Client: The target is putative RNase MJ0127 from Methanocaldococcus jannaschii: MPKKDVRAFLYDILENMKDIIDFTNDMTFDEFLKDKKTQKAVIRSLEVIGEAVKNLPEDFINKYPQVPWKGMARLRDKLIHHYFGINYEIIWDIVINKVPNDIKEIEEIIKDIEGEDENSI

The starting nanobody is: EVQLVESGGGLVQPGRSLTLSCAASGFTVTNFFMGWYRQAPGKQRELVAAIAQFWTLYADSVKGRFTISRDNAKNSIYLQMNSLRPEDTALYYCAAAKSWDVNFYWGQGTQVTVSS

This is the structural model for those sequences.
């Protein structure tokens, strides 16, 4: 797969993760449970992340196992098929405990890919 | 292989206490979302309590009576149930979700029966 196509999907993932952080900044879980607008915005961002992951080549995913790509794709599938009865406690755990670390990992992958482009010239 | 094994259920009188345990294997509980869920006959499964790296959560019906805790050295979570009521009668499940994973790992459940 072309490196430019992979980079575009990684950028989509990264931007939506950063959006999630911005949407929930300074928010408590009790506030999140009462804020339907923020809930919908976070869920939409998670869906976009999972859809972008589904477009990544399998060999790319296997090269960077430090990112839980398969979990991201599977979460998107659950959100679109089982919208009723969403476990907001899991959503909040992803927001608080997973997204900040995964942002760092994806930023490192993008730098690695961009460094390969520079060295290729 | 991920496994969750609940223990500590039983028959108890109203007002008494019970401690449930969930021993995990195949992963480290520190990095998982873990929870206690319960299902009474004819009702939907409901969250009782959850614990994650930086937060805990309780259902309103158990606040002040139940306490979830984690022991990383024993790779286990616990549910301390005080002031038990007949309404707490249910099959109690331990559940875990890994990072971004929508698939819960479930235990087989342990029965709690609160009856005179």
């Amino acid at each position: 797969m072309p490196k430019k196509d992979v980079r575009a999907f990684l950028y989509d993932i990264l931007e939506n993760m950063k959006d999630i952080i911005d949407f929930t900044n300074d928010m408590t879980f009790d506030e999140f449970l009462k804020d339907k607008k923020t809930q919908k915005a976070v869920i939409r961002s998670l869906e976009v992340i999972g859809e972008a992951v589904k477009n990544l080549p399998e060999d790319f995913i296997n090269k960077y196992p430090q990112v839980p790509w398969k979990g991201m794709a599977r979460l998107r599938d659950k959100l679109i098929h089982h919208y009723f009865g969403i476990n907001y406690e899991i959503i909040w755990d992803i927001v608080i405990n997973k997204v900040p670390n995964d942002i760092k990992e994806i930023e490192e992958i993008i730098k690695d890919i961009e460094g390969e482009d520079e060295n290729s010239i | 292989e991920v496994q969750l094994v609940e223990s500590g259920g039983g028959l108890v009188q109203p007002g008494r206490s019970l401690t449930l345990s969930c021993a995990a294997s195949g992963f480290t509980v520190t990095n998982f979302f873990m929870g206690w869920y319960r299902q009474a006959p004819g009702k939907q499964r409901e969250l009782v309590a959850a614990i994650a790296q930086f937060w805990t959560l309780y259902a309103d019906s158990v606040k002040g009576r139940f306490t979830i805790s984690r022991d990383n050295a024993k790779n286990s979570i616990y549910l301390q149930m005080n002031s038990l009521r007949p309404e707490d009668t249910a099959l109690y499940y331990c559940a875990a979700a890994k990072s971004w994973d929508v698939n819960f790992y479930w235990g087989q459940g342990t029965q709690v029966t609160v009856s005179s």

Consultant: Every structure and binding effect here is predicted by computer, not measured.

Client: Numbering each chain sequentially, binder F33 rests on target E89, I90 and D93, and binder S99 on target K98. Do F to D at position 33 and S to Y at position 99 push affinity up or down?

Consultant: Far down, in the prediction, leaving no reliable pose. Aspartate may be repelled by target E89 and D93, though either mutation could be responsible.

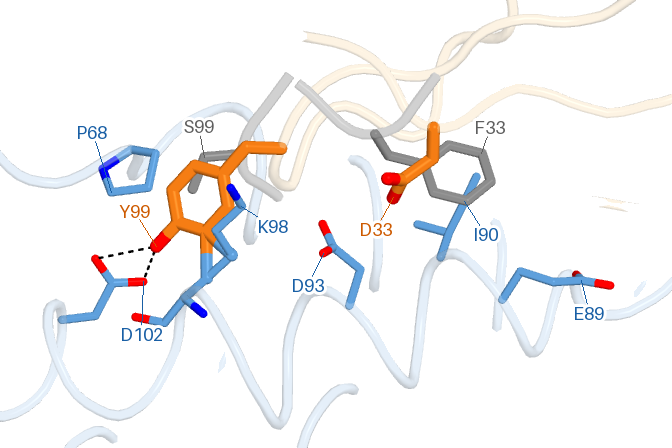
F to D at position 33 and S to Y at position 99 (old side chains gray, new orange), with target E89, I90, D93 and K98 (blue). In every panel, a dashed line is a polar contact in that particular model; the text follows the consensus of the predictions, so the two can differ.

Client: Binder W55 lies against target E89, W92 and D93. Does W to V at position 55 improve binding, alongside S to V at position 99, beside target K98?

Consultant: No, predicted binding is worse. The pose is too uncertain to show why.

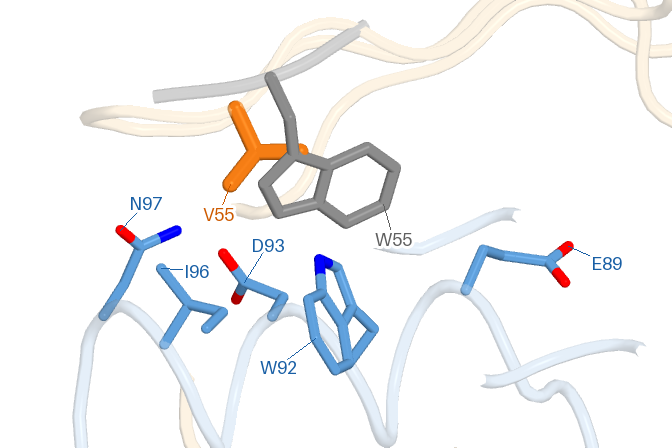
W to V at position 55, with target E89, W92 and D93.

Client: Binder D101 grazes target R74. Is D to S at position 101, with W to N at position 55 replacing that same tryptophan, a gain-of-binding mutant?

Consultant: Yes, the predicted gain is large, and this becomes the working design. Binder N55 hydrogen-bonds to target N97, binder S101 brushes target I90, and binder L57 picks up target W92. Pairing the two amides may help, but neither mutation is tested alone.

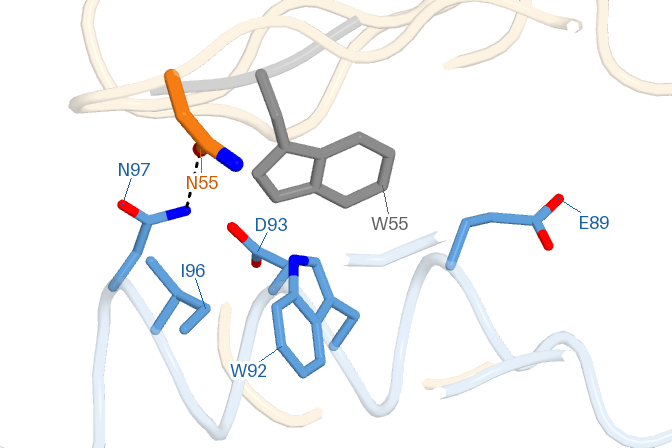
W to N at position 55, with target W92, D93 and N97.

Client: Binder N31 skims target K98, binder F33 covers target E89, I90 and D93, and binder F104 meets target N87 and I90. Do N to Q at position 31, F to R at position 33 and F to K at position 104 enhance affinity?

Consultant: No, predicted affinity is greatly diminished, without a dependable pose. Swapping both rings for charges plausibly strips target I90 of its nonpolar cover.

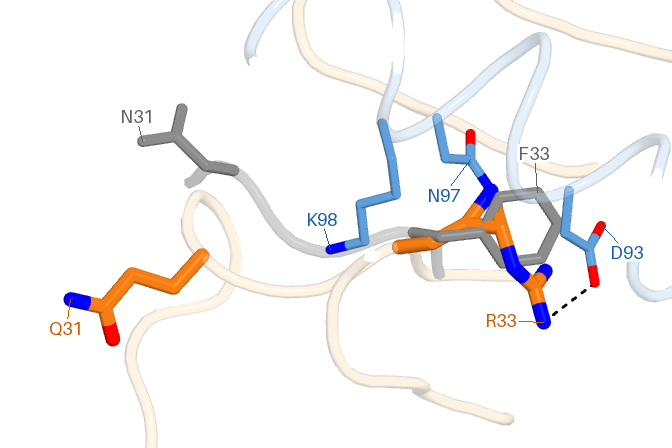
F to R at position 33 and N to Q at position 31, old binder overlaid on the new pose, with target D93, N97 and K98.

Client: Binder L57 touches target F29 and W92, while binder N103 just reaches target K78. Which way do L to I at position 57 and N to E at position 103 move affinity?

Consultant: Neither way, the prediction suggests, so the working design stands. Binder E103 forms a salt bridge with target R74, but binder I57 keeps only target F29, and binder K63 loses its bridge to target D30. Gains and losses may cancel.

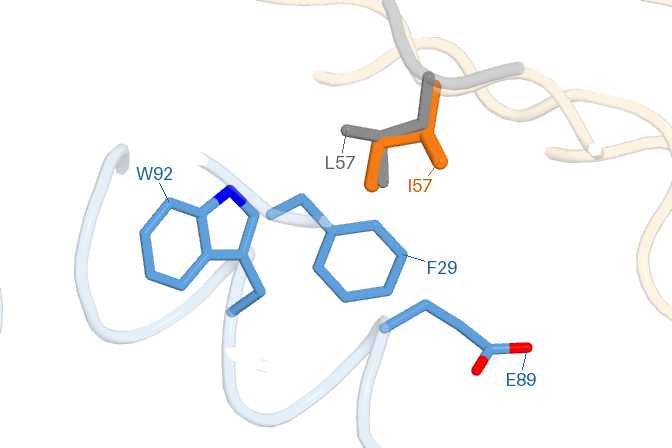
L to I at position 57, with target F29, E89 and W92.

Client: Binder V102 leans on target L75 and K78. Does V to I at position 102 improve binding, together with F to H at position 33, over target E89, I90 and D93?

Consultant: No, modelled binding is far worse, and no pose is trustworthy. Histidine may be too polar for target I90, although the larger isoleucine could also interfere.

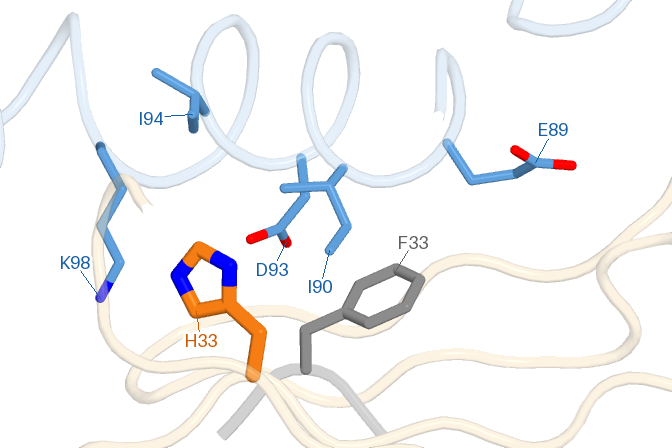
F to H at position 33, with target E89, I90 and D93.

Client: Binder A52 grazes target D93 and N97, binder Q53 contacts target N97, and binder L57 spans target F29 and W92. Do A to G at position 52, Q to S at position 53 and L to I at position 57 gain binding?

Consultant: No, the prediction is a probable loss. Binder G52 and S53 keep similar contacts, but I57 gives up target W92 and binder F33 loses target I90, despite new contacts elsewhere. Glycine might loosen the loop.

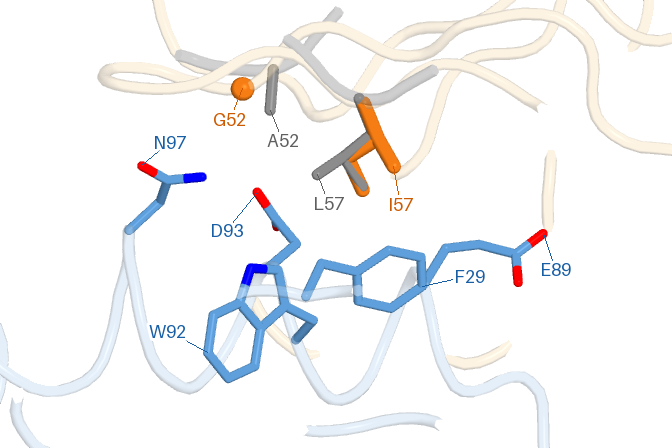
L to I at position 57 and A to G at position 52, with target F29, W92, D93 and N97.

Client: Binder F54 touches target N97 and hydrogen-bonds to it through the backbone; binder S99 adjoins target K98. Do F to T at position 54 and S to D at position 99 enhance affinity?

Consultant: No, computed affinity is comparable, and neither is kept. Binder T54 adds a hydrogen bond to target N97, and binder D99 a salt bridge to target K98. These may barely repay the cost of shedding water.

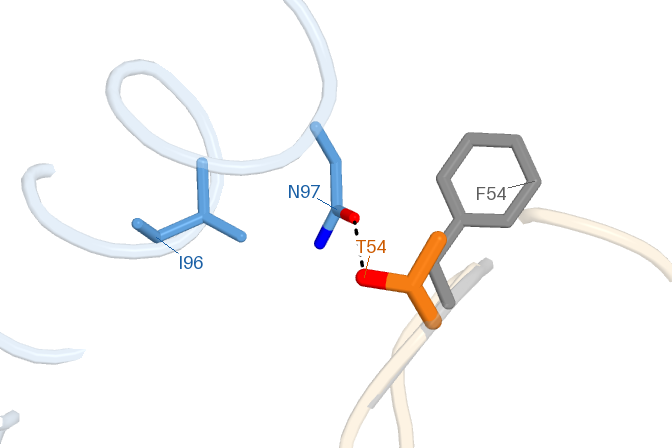
F to T at position 54, with target I96 and N97.

Client: Binder W100 nestles among target M17, L46, P68, G71, M72, L75, I94, K98 and V99, hydrogen-bonding to target D102. Where does affinity go with W to M at position 100, plus Q to Y at position 53 beside target N97 and L to W at position 57 beside target F29 and W92?

Consultant: Sharply down, as modelled, with no credible pose. Methionine probably underfills that pocket and cannot donate tryptophan's hydrogen bond, but the other mutations may contribute.

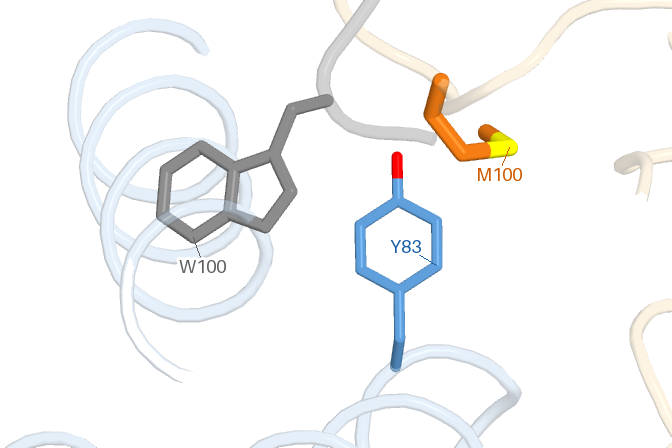
W to M at position 100, old binder overlaid on the new pose, with target Y83.

Client: Does that pocket mutation, W to M at position 100, improve binding when paired with F to Y at position 104, where phenylalanine meets target N87 and I90?

Consultant: No, predicted binding is again far worse and the pose uncertain. Losing tryptophan is common to both mutants, making it the likeliest cause.

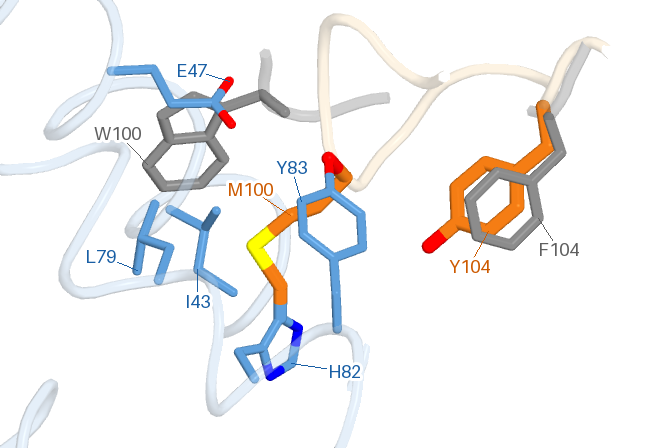
W to M at position 100 and F to Y at position 104, old binder overlaid on the new pose, with target L79, H82 and Y83.

Client: Binder S99 touches target K98, and binder V102 target L75 and K78. Is S to D at position 99 with V to W at position 102 a gain-of-binding mutant?

Consultant: No, it is predicted to lose binding. Binder D99 bridges to target K98, and binder W102 additionally reaches target L79, I86, N87, I90 and I91. Those contacts don't explain the loss. Since the aspartate is tolerated in another mutant, I suspect tryptophan's bulk.

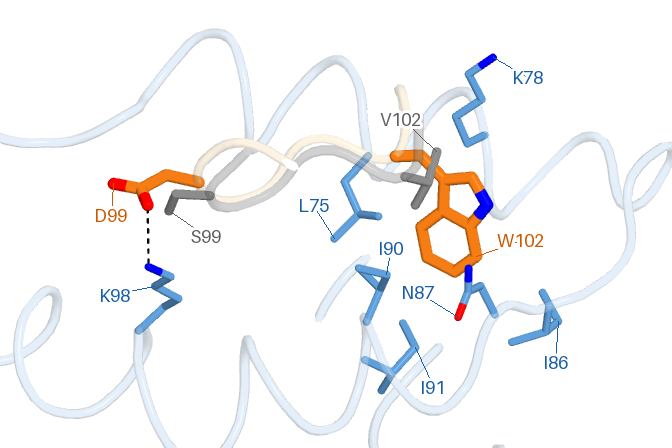
V to W at position 102 and S to D at position 99, with target L75, K78, I90 and K98.

Client: Binder F33 still covers target E89, I90 and D93, and binder L57 target F29 and W92. Do F to L at position 33 and L to I at position 57 enhance affinity?

Consultant: Yes, predicted affinity is slightly enhanced, and both enter the working design. Binder L33 keeps the same partners, I57 drops target W92, and binder A97 now meets target I90. Leucine probably preserves the nonpolar surface that aspartate, arginine and histidine supply poorly, though its own effect isn't isolated.

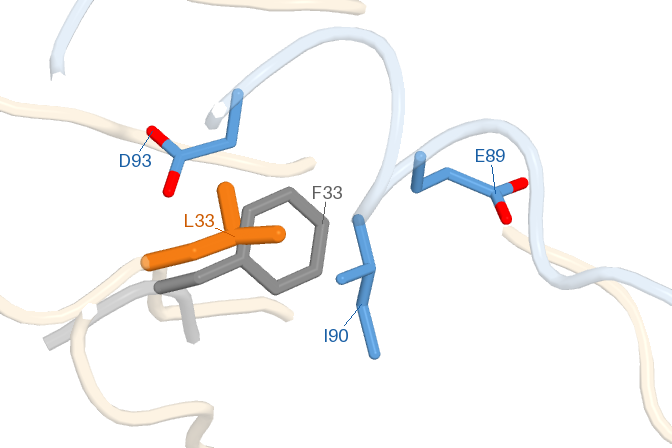
F to L at position 33, with target E89, I90 and D93.

Client: Binder Q53 now only brushes target N97, binder A97 contacts target I90, and binder N103 skims target K78 and I90. Do Q to P at position 53, A to V at position 97 and N to E at position 103 push affinity up or down?

Consultant: Far up, by prediction, and all are carried forward. Binder P53 settles against target N97, binder V97 against target I90, and binder S99 gains a hydrogen bond to target D93. Binder E103 merely grazes target R74. Proline may steady the loop and valine fill space better, but the credit can't be divided.

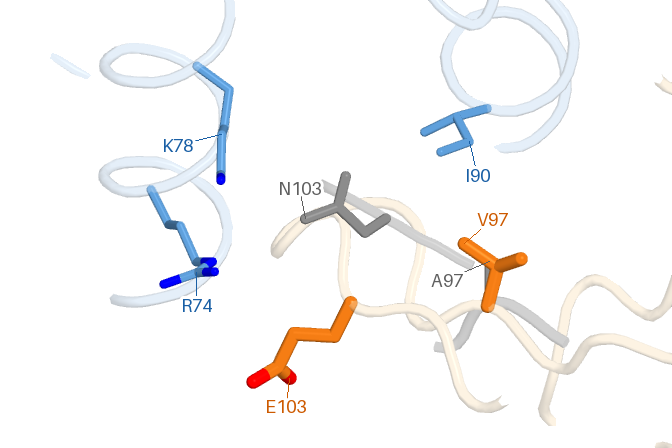
A to V at position 97 and N to E at position 103, with target R74, K78 and I90.

Client: Binder T30 has no lasting target contact, and binder F54 has its backbone hydrogen bond to target N97. Do T to S at position 30 and F to L at position 54 improve binding?

Consultant: Yes, modelled binding rises slightly, and both stay. Binder L54 retains that bond and nestles against target I96 and N97. Binder S30 remains unengaged, so leucine seems the likelier contributor.

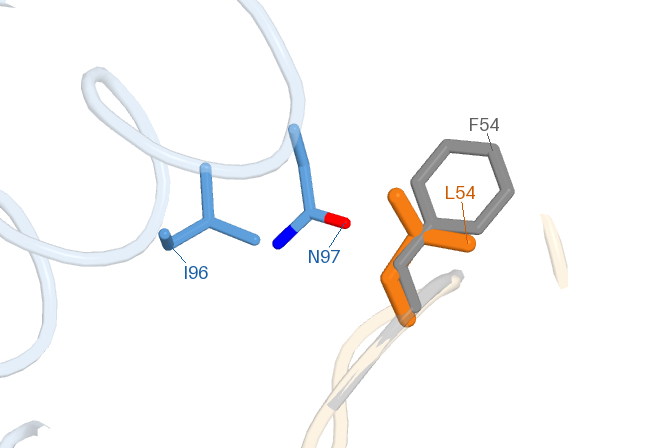
F to L at position 54, with target I96 and N97.

Client: Which design is best overall?

Consultant: This one, predicted to bind far better than the start: EVQLVESGGGLVQPGRSLTLSCAASGFTVSNFLMGWYRQAPGKQRELVAAIAPLNTIYADSVKGRFTISRDNAKNSIYLQMNSLRPEDTALYYCAAVKSWSVEFYWGQGTQVTVSS

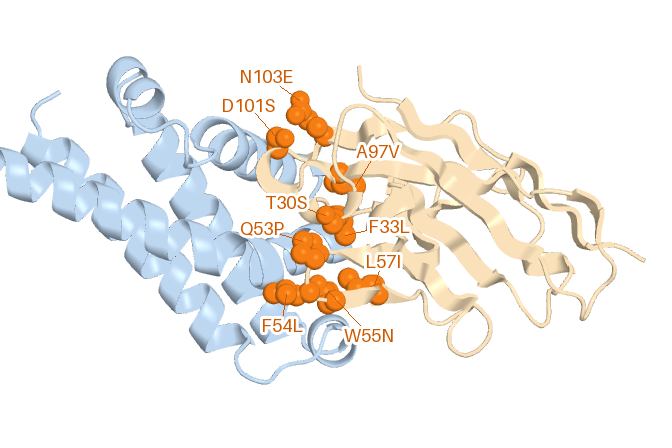
The final complex, target pale blue and binder pale orange, with side chains differing from the start as orange spheres.

Client: What does this target want from a binder?

Consultant: The predictions favor tryptophan at binder position 100, filling a largely hydrophobic pocket and hydrogen-bonding to target D102. They favor nonpolar binder L33, V97 and F104 around target I90, compact valine at 102 against target L75, and leucine or isoleucine at 57 against target F29. Binder P53, L54 and N55 engage target N97, while the hydroxyls of binder Y37 and S99 suit target E89 and D93 respectively.

Judging from combined mutations, avoid replacing binder W100, putting polar or charged residues at 33, or enlarging 102. Extra salt bridges and contacts don't guarantee better predicted binding.